The target was a cadherin-like beta sandwich domain-containing protein from Eubacteriales.

Target sequence: MCWYGGKLISGSQLTGLAIGALALNPSFNPDVLSYTAETSNKSNVIKATTDDDVSVDVTLTNANHSNTPVTNGAAVTWSAGENVLTFTVKAENAAVTTYTVTVNKS

Starting nanobody, numbered sequentially along the chain: QLQLVESGGGLVQAGGSMRLSCAASGTIIHVVIGWHRQAPGKQRELVAKIFLSTPGYDDSVKGRFTISRDNTKNTVYLQMNSLKVEDTAVYYCAALGVGTSEWAYWGQGTQVTVSS

Modelled complex:
């Protein structure tokens, strides 16, 4: 947290991160920026949670897509192999933190 | 702007092997790189692509061509084995554009000629 415009605001962190019921490795921690997950599912719903004054944009890169926008809360269809989700988290003071999840689709 | 430069093309006899290189002007770790080819009178076609450790191949080259990468050199390779006259083409290295599924960055191409 830091001061901005005379009020205390949240930092540029996620407060939650889920990809369906997949286990993240390591388990979610707001201070950890890089994760992996394994799935044989065709798709999973992605959900990133922030405080009200913090925004998040999500993109997907895999063998078929480069930084393609993804709706937070929507299902993502995986390509075989590696799929990188990038969560760009912005606080009101323009501080930015980037989280990544590599989803390996078998 | 990412710049791509192909090398390694030339003349080879059918059944032979050749390795193409695609050198990038910057990091390609999280970039989808593909090798495309265009034979005379034909449309340009994707033959192989790679993202991280995941390759993909067109059926016409599967088992004969291998795409690989060296991140420390920002270089992608195409190892072409069991070459056929039908593989004769200009080979292009390309990268997907940011925020799209379209190939946005292209090299100048290198000629591969397979003689019978």
């Amino acid at each position: 947290m830091c001061w901005y415009g005379g009020k205390l605001i949240s930092g540029s962190q996620l407060t939650g991160l889920a990809i369906g019921a997949l286990a993240l490795n390591p388990s979610f921690n707001p201070d950890v920026l890089s994760y992996t997950a394994e799935t044989s599912n065709k798709s999973n719903v992605i959900k990133a949670t922030t405080d009200d004054d913090v925004s998040v944009d999500v993109t997907l890169t895999n063998a078929n897509h480069s930084n393609t926008p993804v709706t937070n809360g929507a299902a993502v269809t995986w390509s075989a192999g590696e799929n990188v989700l990038t969560f760009t988290v912005k606080a009101e003071n323009a501080a930015v933190t980037t989280y990544t999840v590599t989803v390996n689709k078998s | 702007q990412l710049q791509l430069v192909e090398s390694g093309g030339g003349l080879v006899q059918a059944g032979g092997s050749m390795r193409l290189s695609c050198a990038a002007s910057g990091t390609i770790i999280h970039v989808v790189i593909g090798w495309h080819r265009q034979a005379p009178g034909k449309q340009r076609e994707l033959v192989a692509k790679i993202f991280l450790s995941t390759p993909g191949y067109d059926d016409s080259v599967k088992g004969r061509f291998t795409i690989s990468r060296d991140n420390t050199k920002n270089t992608v390779y195409l190892q072409m084995n069991s070459l056929k006259v039908e593989d004769t083409a200009v080979y292009y290295c390309a990268a997907l554009g940011v925020g799209t599924s379209e190939w946005a960055y292209w090299g100048q191409g290198t000629q591969v000629t397979v003689s019978s």

Every structure and binding effect here came from computation, not measurement.

We began with a binder mutant carrying p.Leu52Gln and p.Gly99Leu. Owing to these mutations, the predicted complex weakened sharply. In CDR2, Leu52 had rested against target Glu82, and in CDR3, Gly99 had shared a backbone hydrogen bond with target Ser66. The mutant could not be placed reliably on the target, so the starting design remained the current lead.

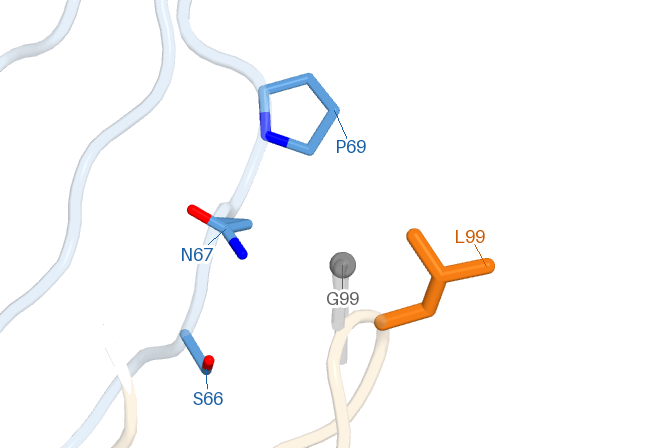
Here is p.Gly99Leu beside target Ser66, Asn67 and Pro69, with the old residue gray, the new one orange and the target blue. The close-ups each come from a single predicted structure, whose polar contacts are dashed; the description keeps to bonds found in a majority of the models.

As for p.Leu52Lys, the binder ended up with far worse predicted binding. You might have expected a salt bridge to target Glu82, but no dependable arrangement emerged. Perhaps leucine's branched, nonpolar side chain suited the carbon stretch of that glutamate better.

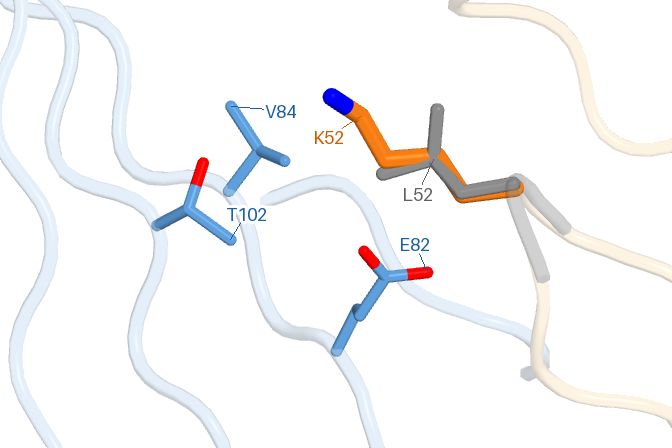
This is p.Leu52Lys with target Glu82, Val84 and Thr102.

The flag on p.Val98Leu with p.Ser101Asn was a predicted affinity loss. In CDR3, Val98 had leaned on target Asn67, while Ser101 had only grazed target Asn64 and His65. Both replacements were larger, so crowding was conceivable, but there was no trustworthy structure to check.

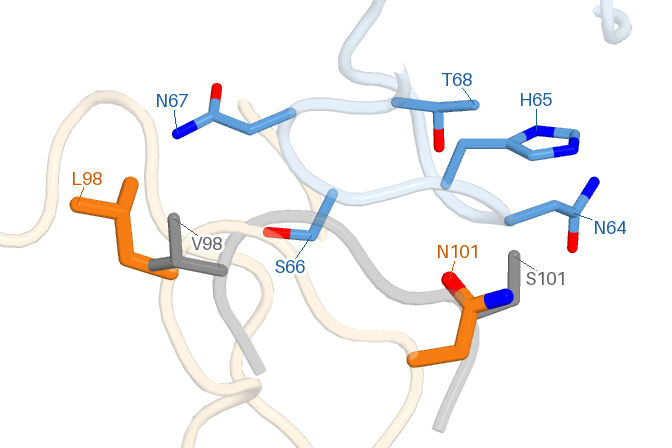
We see p.Ser101Asn and p.Val98Leu along target Asn64 through Thr68.

With p.Leu52Phe and p.Ser53Lys applied, modelled binding was greatly reduced. Both CDR2 positions had engaged target Glu82, the leucine by packing and the serine through backbone and side-chain hydrogen bonds. The new contacts were uncertain, although the earlier lysine result at position 52 cast suspicion on losing the leucine.

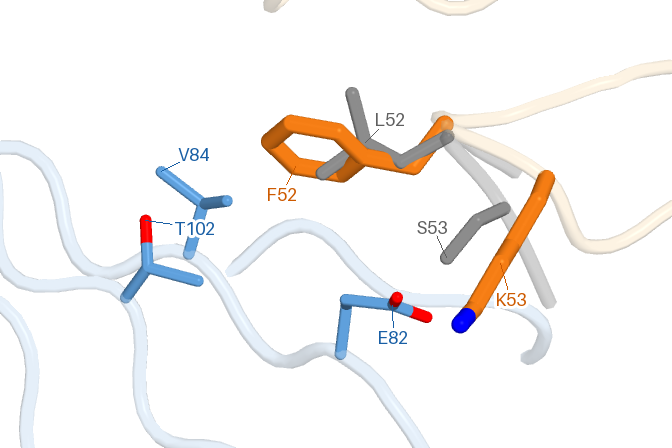
Here are p.Leu52Phe and p.Ser53Lys near target Glu82, Val84 and Thr102.

Owing to p.Gly99Leu alone, the computed complex weakened, with no clear binding geometry. Glycine allows backbone angles that leucine resists, and the hydrogen bond to target Ser66 may have needed them. The loss was smaller than in our first mutant, suggesting that p.Leu52Gln had added damage of its own.

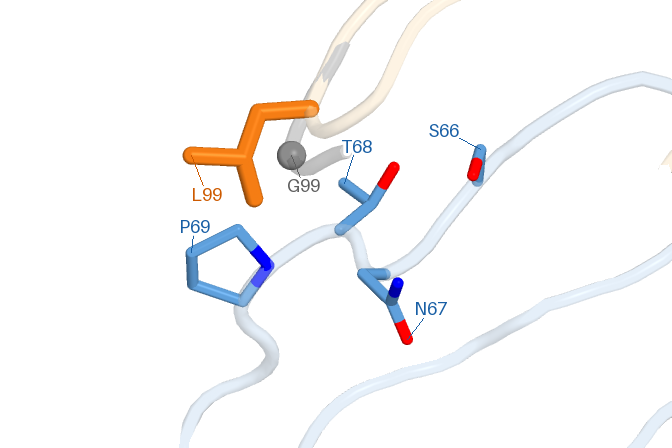
This view shows p.Gly99Leu with target Ser66 through Pro69.

As for p.Thr54Ala with p.Gly97Asp, the nanobody was predicted to bind much worse. Its Thr54, in CDR2, had touched target Gly81 and hydrogen-bonded to both the backbone and side chain of target Glu82. The backbone of binder Gly97 had bonded to target Ser66. Removing a hydroxyl or putting a charge in place of glycine could each have hurt, and no reliable complex was available to distinguish them.

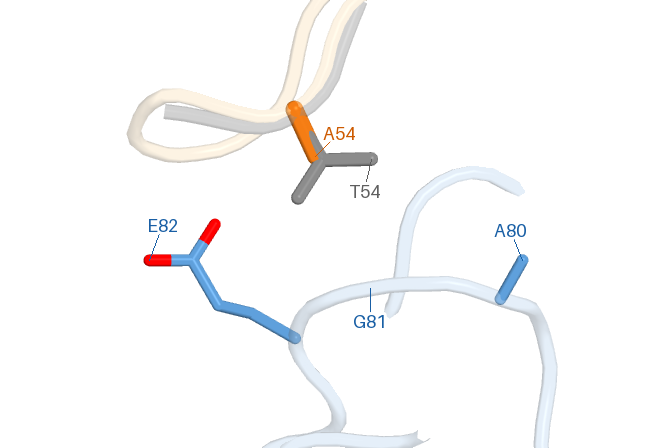
Here p.Thr54Ala is laid onto the earlier design's pose, beside target Ala80, Gly81 and Glu82.

For p.Val32Pro, p.Phe51Leu and p.Val98Asp together, the flag was a large predicted drop in affinity. Val32 in CDR1 had contacted target Ala63, Phe51 in CDR2 had covered target Thr61, Asn62, Ala63 and Val84, and Val98 in CDR3 had met target Asn67. With all three loops changed and no convincing placement, the cause stayed open.

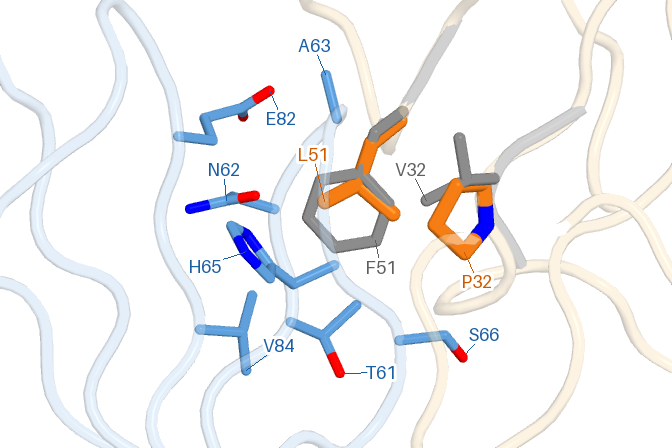
We see p.Phe51Leu and p.Val32Pro among target residues including Thr61, Asn62, Ala63 and Val84.

With p.Thr100Tyr applied, binding was predicted to be reduced. Binder Thr100 had paired its backbone with that of target Ser66. A bulky ring might have disturbed this stretch of CDR3, though the mutant's position was too uncertain to tell.

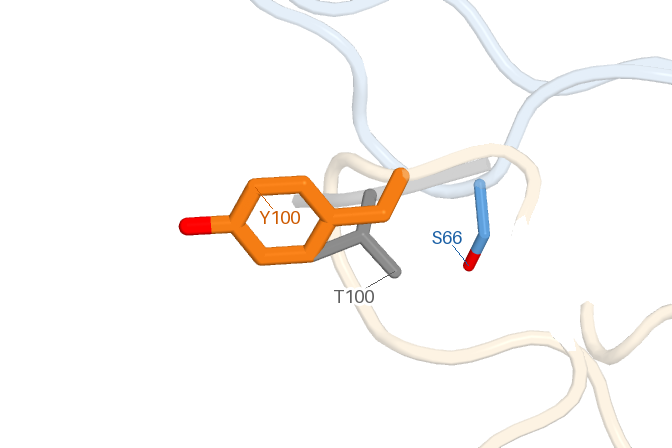
This is p.Thr100Tyr next to target Ser66.

Owing to p.His30Leu and p.Val98Asn, the modelled complex strengthened, and this mutant became the current lead. Position 30 in CDR1 only brushed target Thr61, before and after. Binder Asn98 kept the packing against target Asn67 and added a hydrogen bond, which valine's side chain cannot make. That amide pairing was a plausible explanation, but neither mutation was tested alone.

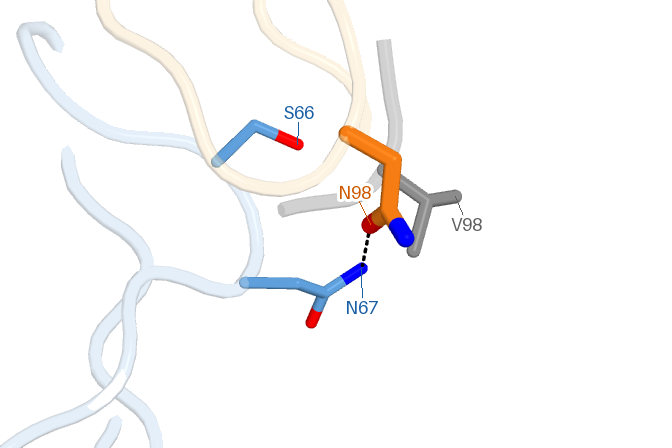
Here is p.Val98Asn with target Ser66 and Asn67.

As for p.Phe51Trp, p.Leu52Phe and p.Ser53Asp, predicted binding ended up far below that of the current lead. These CDR2 positions had spanned target Thr61 through Ala63, Glu82 and Val84. No credible fit was found, so we could only infer that larger rings crowded the patch or that aspartate repelled the target's glutamate.

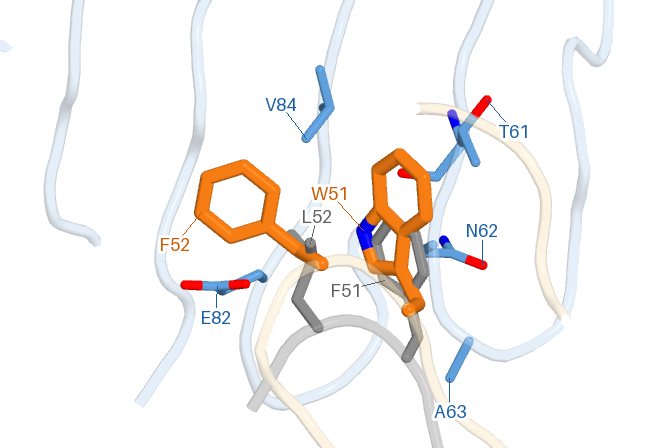
This view shows p.Phe51Trp and p.Leu52Phe with target Thr61 through Ala63, Glu82 and Val84.

The flag on p.Ser53Lys, p.Pro55Glu and p.Trp103Phe was a predicted affinity gain, and all three were carried forward. Binder Lys53 kept the backbone hydrogen bond to target Glu82 but lost serine's side-chain bond. Positions 55 in CDR2 and 103 in CDR3 made no consistent target contact before or after. No salt bridge appeared, and the contacts did not explain the gain.

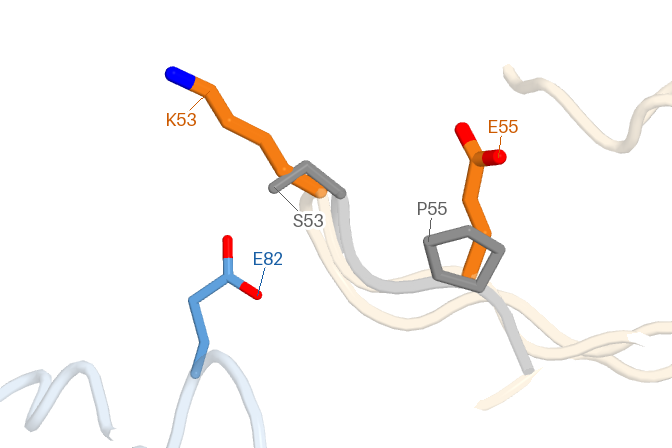
Here are p.Ser53Lys and p.Pro55Glu with target Glu82.

With p.Lys53Ser, p.Gly56Thr and p.Asn98Pro applied, computed binding was roughly maintained, and the current lead stayed. Binder Ser53 regained its side-chain bond to target Glu82, while nearby position 56 still had no lasting contact. Binder Pro98 lost the bond to target Asn67 and merely skimmed the surface. The effects may have cancelled, or each may have been small.

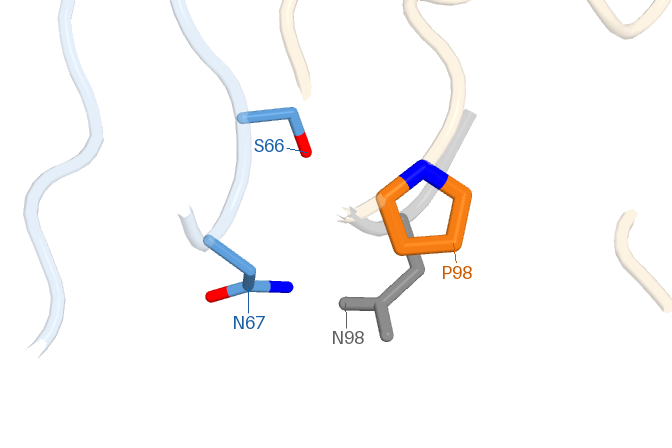
We see p.Asn98Pro beside target Ser66 and Asn67.

Owing to p.Val32Pro alone, the predicted complex strengthened, making this mutant the current lead. Where valine had touched only target Ala63, proline also reached target Thr61 and Ser66. Elsewhere, binder Ser101 settled against target His65, and binder Lys49 lost its hydrogen bond to the backbone of target Ala63. The compact ring's broader packing, perhaps with a stiffer CDR1, apparently outweighed that loss.

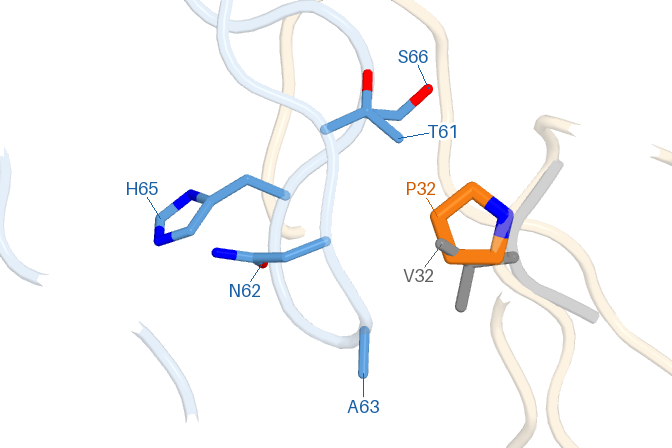
This is p.Val32Pro with target Thr61 through Ala63, His65 and Ser66.

As for p.Pro32Asn, p.Lys53Gly and p.Thr54Arg, the binder ended up with much poorer modelled binding. Its Pro32 had nestled against target Thr61, Ala63 and Ser66, and its Lys53 and Thr54 had both hydrogen-bonded to target Glu82. A polar amide in place of the ring, a looser backbone or a long arginine could each have disrupted those contacts, but the mutant had no well-defined placement.

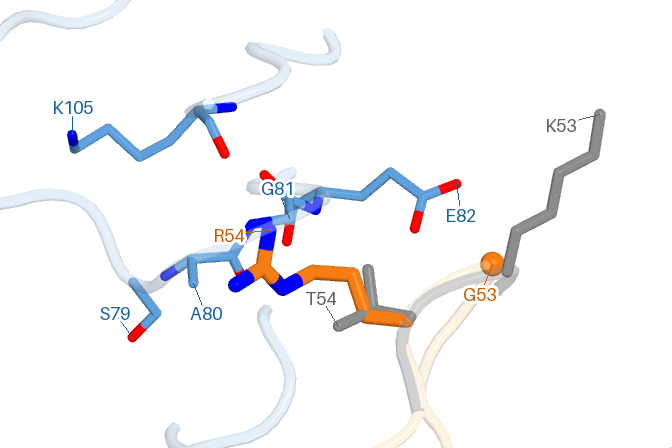
Here p.Thr54Arg and p.Lys53Gly are laid onto the earlier design's pose, near target Ser79 through Glu82 and Lys105.

The flag on p.Ile28Ser, p.Asn98Val and p.Ser101Pro was a steep predicted affinity loss. Position 28 in CDR1 had no stable contact either way. In CDR3, Val98 lost the hydrogen bond to target Asn67, and Pro101 lost the packing on target His65. Even the unchanged binder Thr100 gave up its backbone bond to target Ser66, suggesting that the loop had shifted.

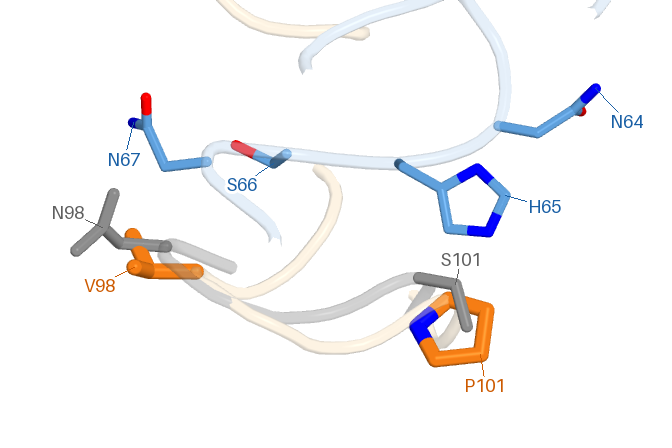
This view shows p.Asn98Val and p.Ser101Pro along target Asn64 through Asn67.

With p.Phe51Leu applied, predicted binding was about the same, and the current lead kept its phenylalanine. Leucine still covered target Thr61, Asn62 and Ala63 but no longer reached target Glu82 or Val84. Nonpolar cover of that first stretch therefore seemed sufficient, even without an aromatic ring.

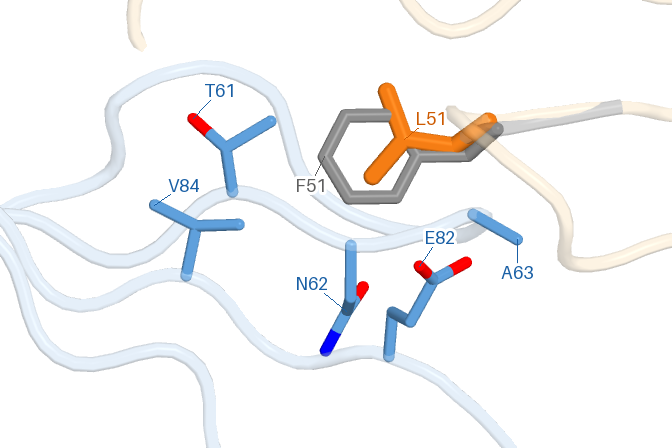
We see p.Phe51Leu with target Thr61 through Ala63, Glu82 and Val84.

Owing to p.Thr54Ser, p.Asn98Ala and p.Ser101Thr, the computed complex weakened greatly. Binder Ser54 kept the hydrogen bonds to target Glu82 but, lacking threonine's methyl, no longer packed against target Gly81. In CDR3, Thr101 still met target His65, but Ala98 lost the bond to target Asn67, and Thr100 again lost its backbone bond to target Ser66. A loosened CDR3 was a plausible cause, though no single mutation could be blamed.

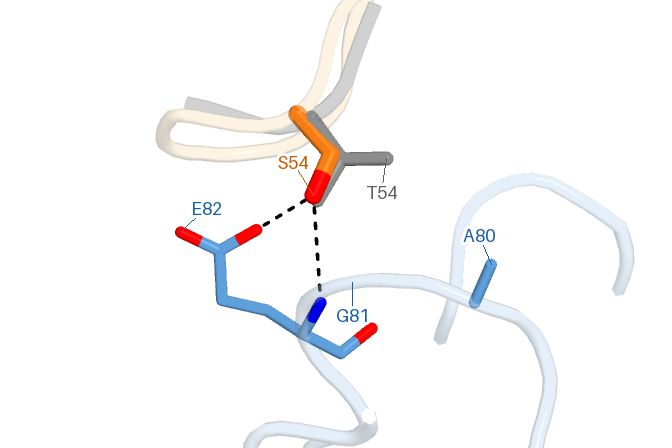
This is p.Thr54Ser beside target Ala80, Gly81 and Glu82.

The best design overall thus carried p.His30Leu, p.Val32Pro, p.Ser53Lys, p.Pro55Glu, p.Val98Asn and p.Trp103Phe. It was predicted to bind far better than the starting nanobody, with a confidently modelled interface.

Final sequence: QLQLVESGGGLVQAGGSMRLSCAASGTIILVPIGWHRQAPGKQRELVAKIFLKTEGYDDSVKGRFTISRDNTKNTVYLQMNSLKVEDTAVYYCAALGNGTSEFAYWGQGTQVTVSS

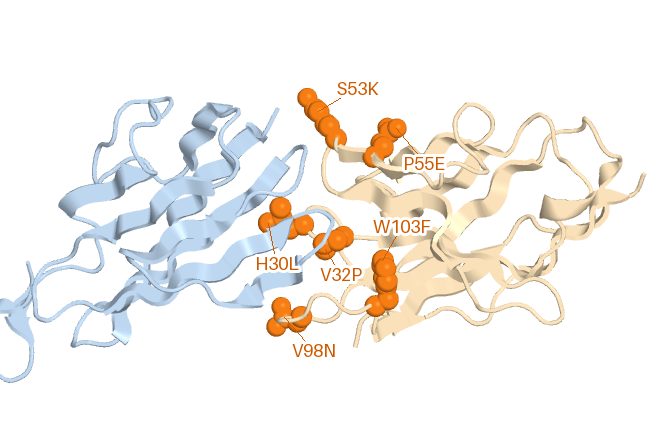
Here is the whole final complex, with the target pale blue, the binder pale orange and the side chains that differ from the start as orange spheres.

So what did this target want from a binder? Around target Thr61 through Ala63, the predictions favored nonpolar cover: proline at binder position 32 and phenylalanine or leucine at 51, with binder Lys49 hydrogen-bonding to neighboring target Asn64. At target Glu82, they favored a CDR2 offering leucine at 52, a backbone bond from lysine or serine at 53, and threonine's hydroxyl and methyl at 54. Along target Asn64 through Asn67, they favored a close-lying CDR3, with Leu96 and Ser101 packing, Asn98 offering an amide, and Gly99 and Thr100 pairing with the backbone of target Ser66.

The clearest things to avoid were replacing binder Leu52 and adding bulk at positions 99 or 100. Mutants that changed binder Thr54, Gly97 or Ser101 were also predicted to bind worse, but they always carried other mutations, so those warnings were less certain.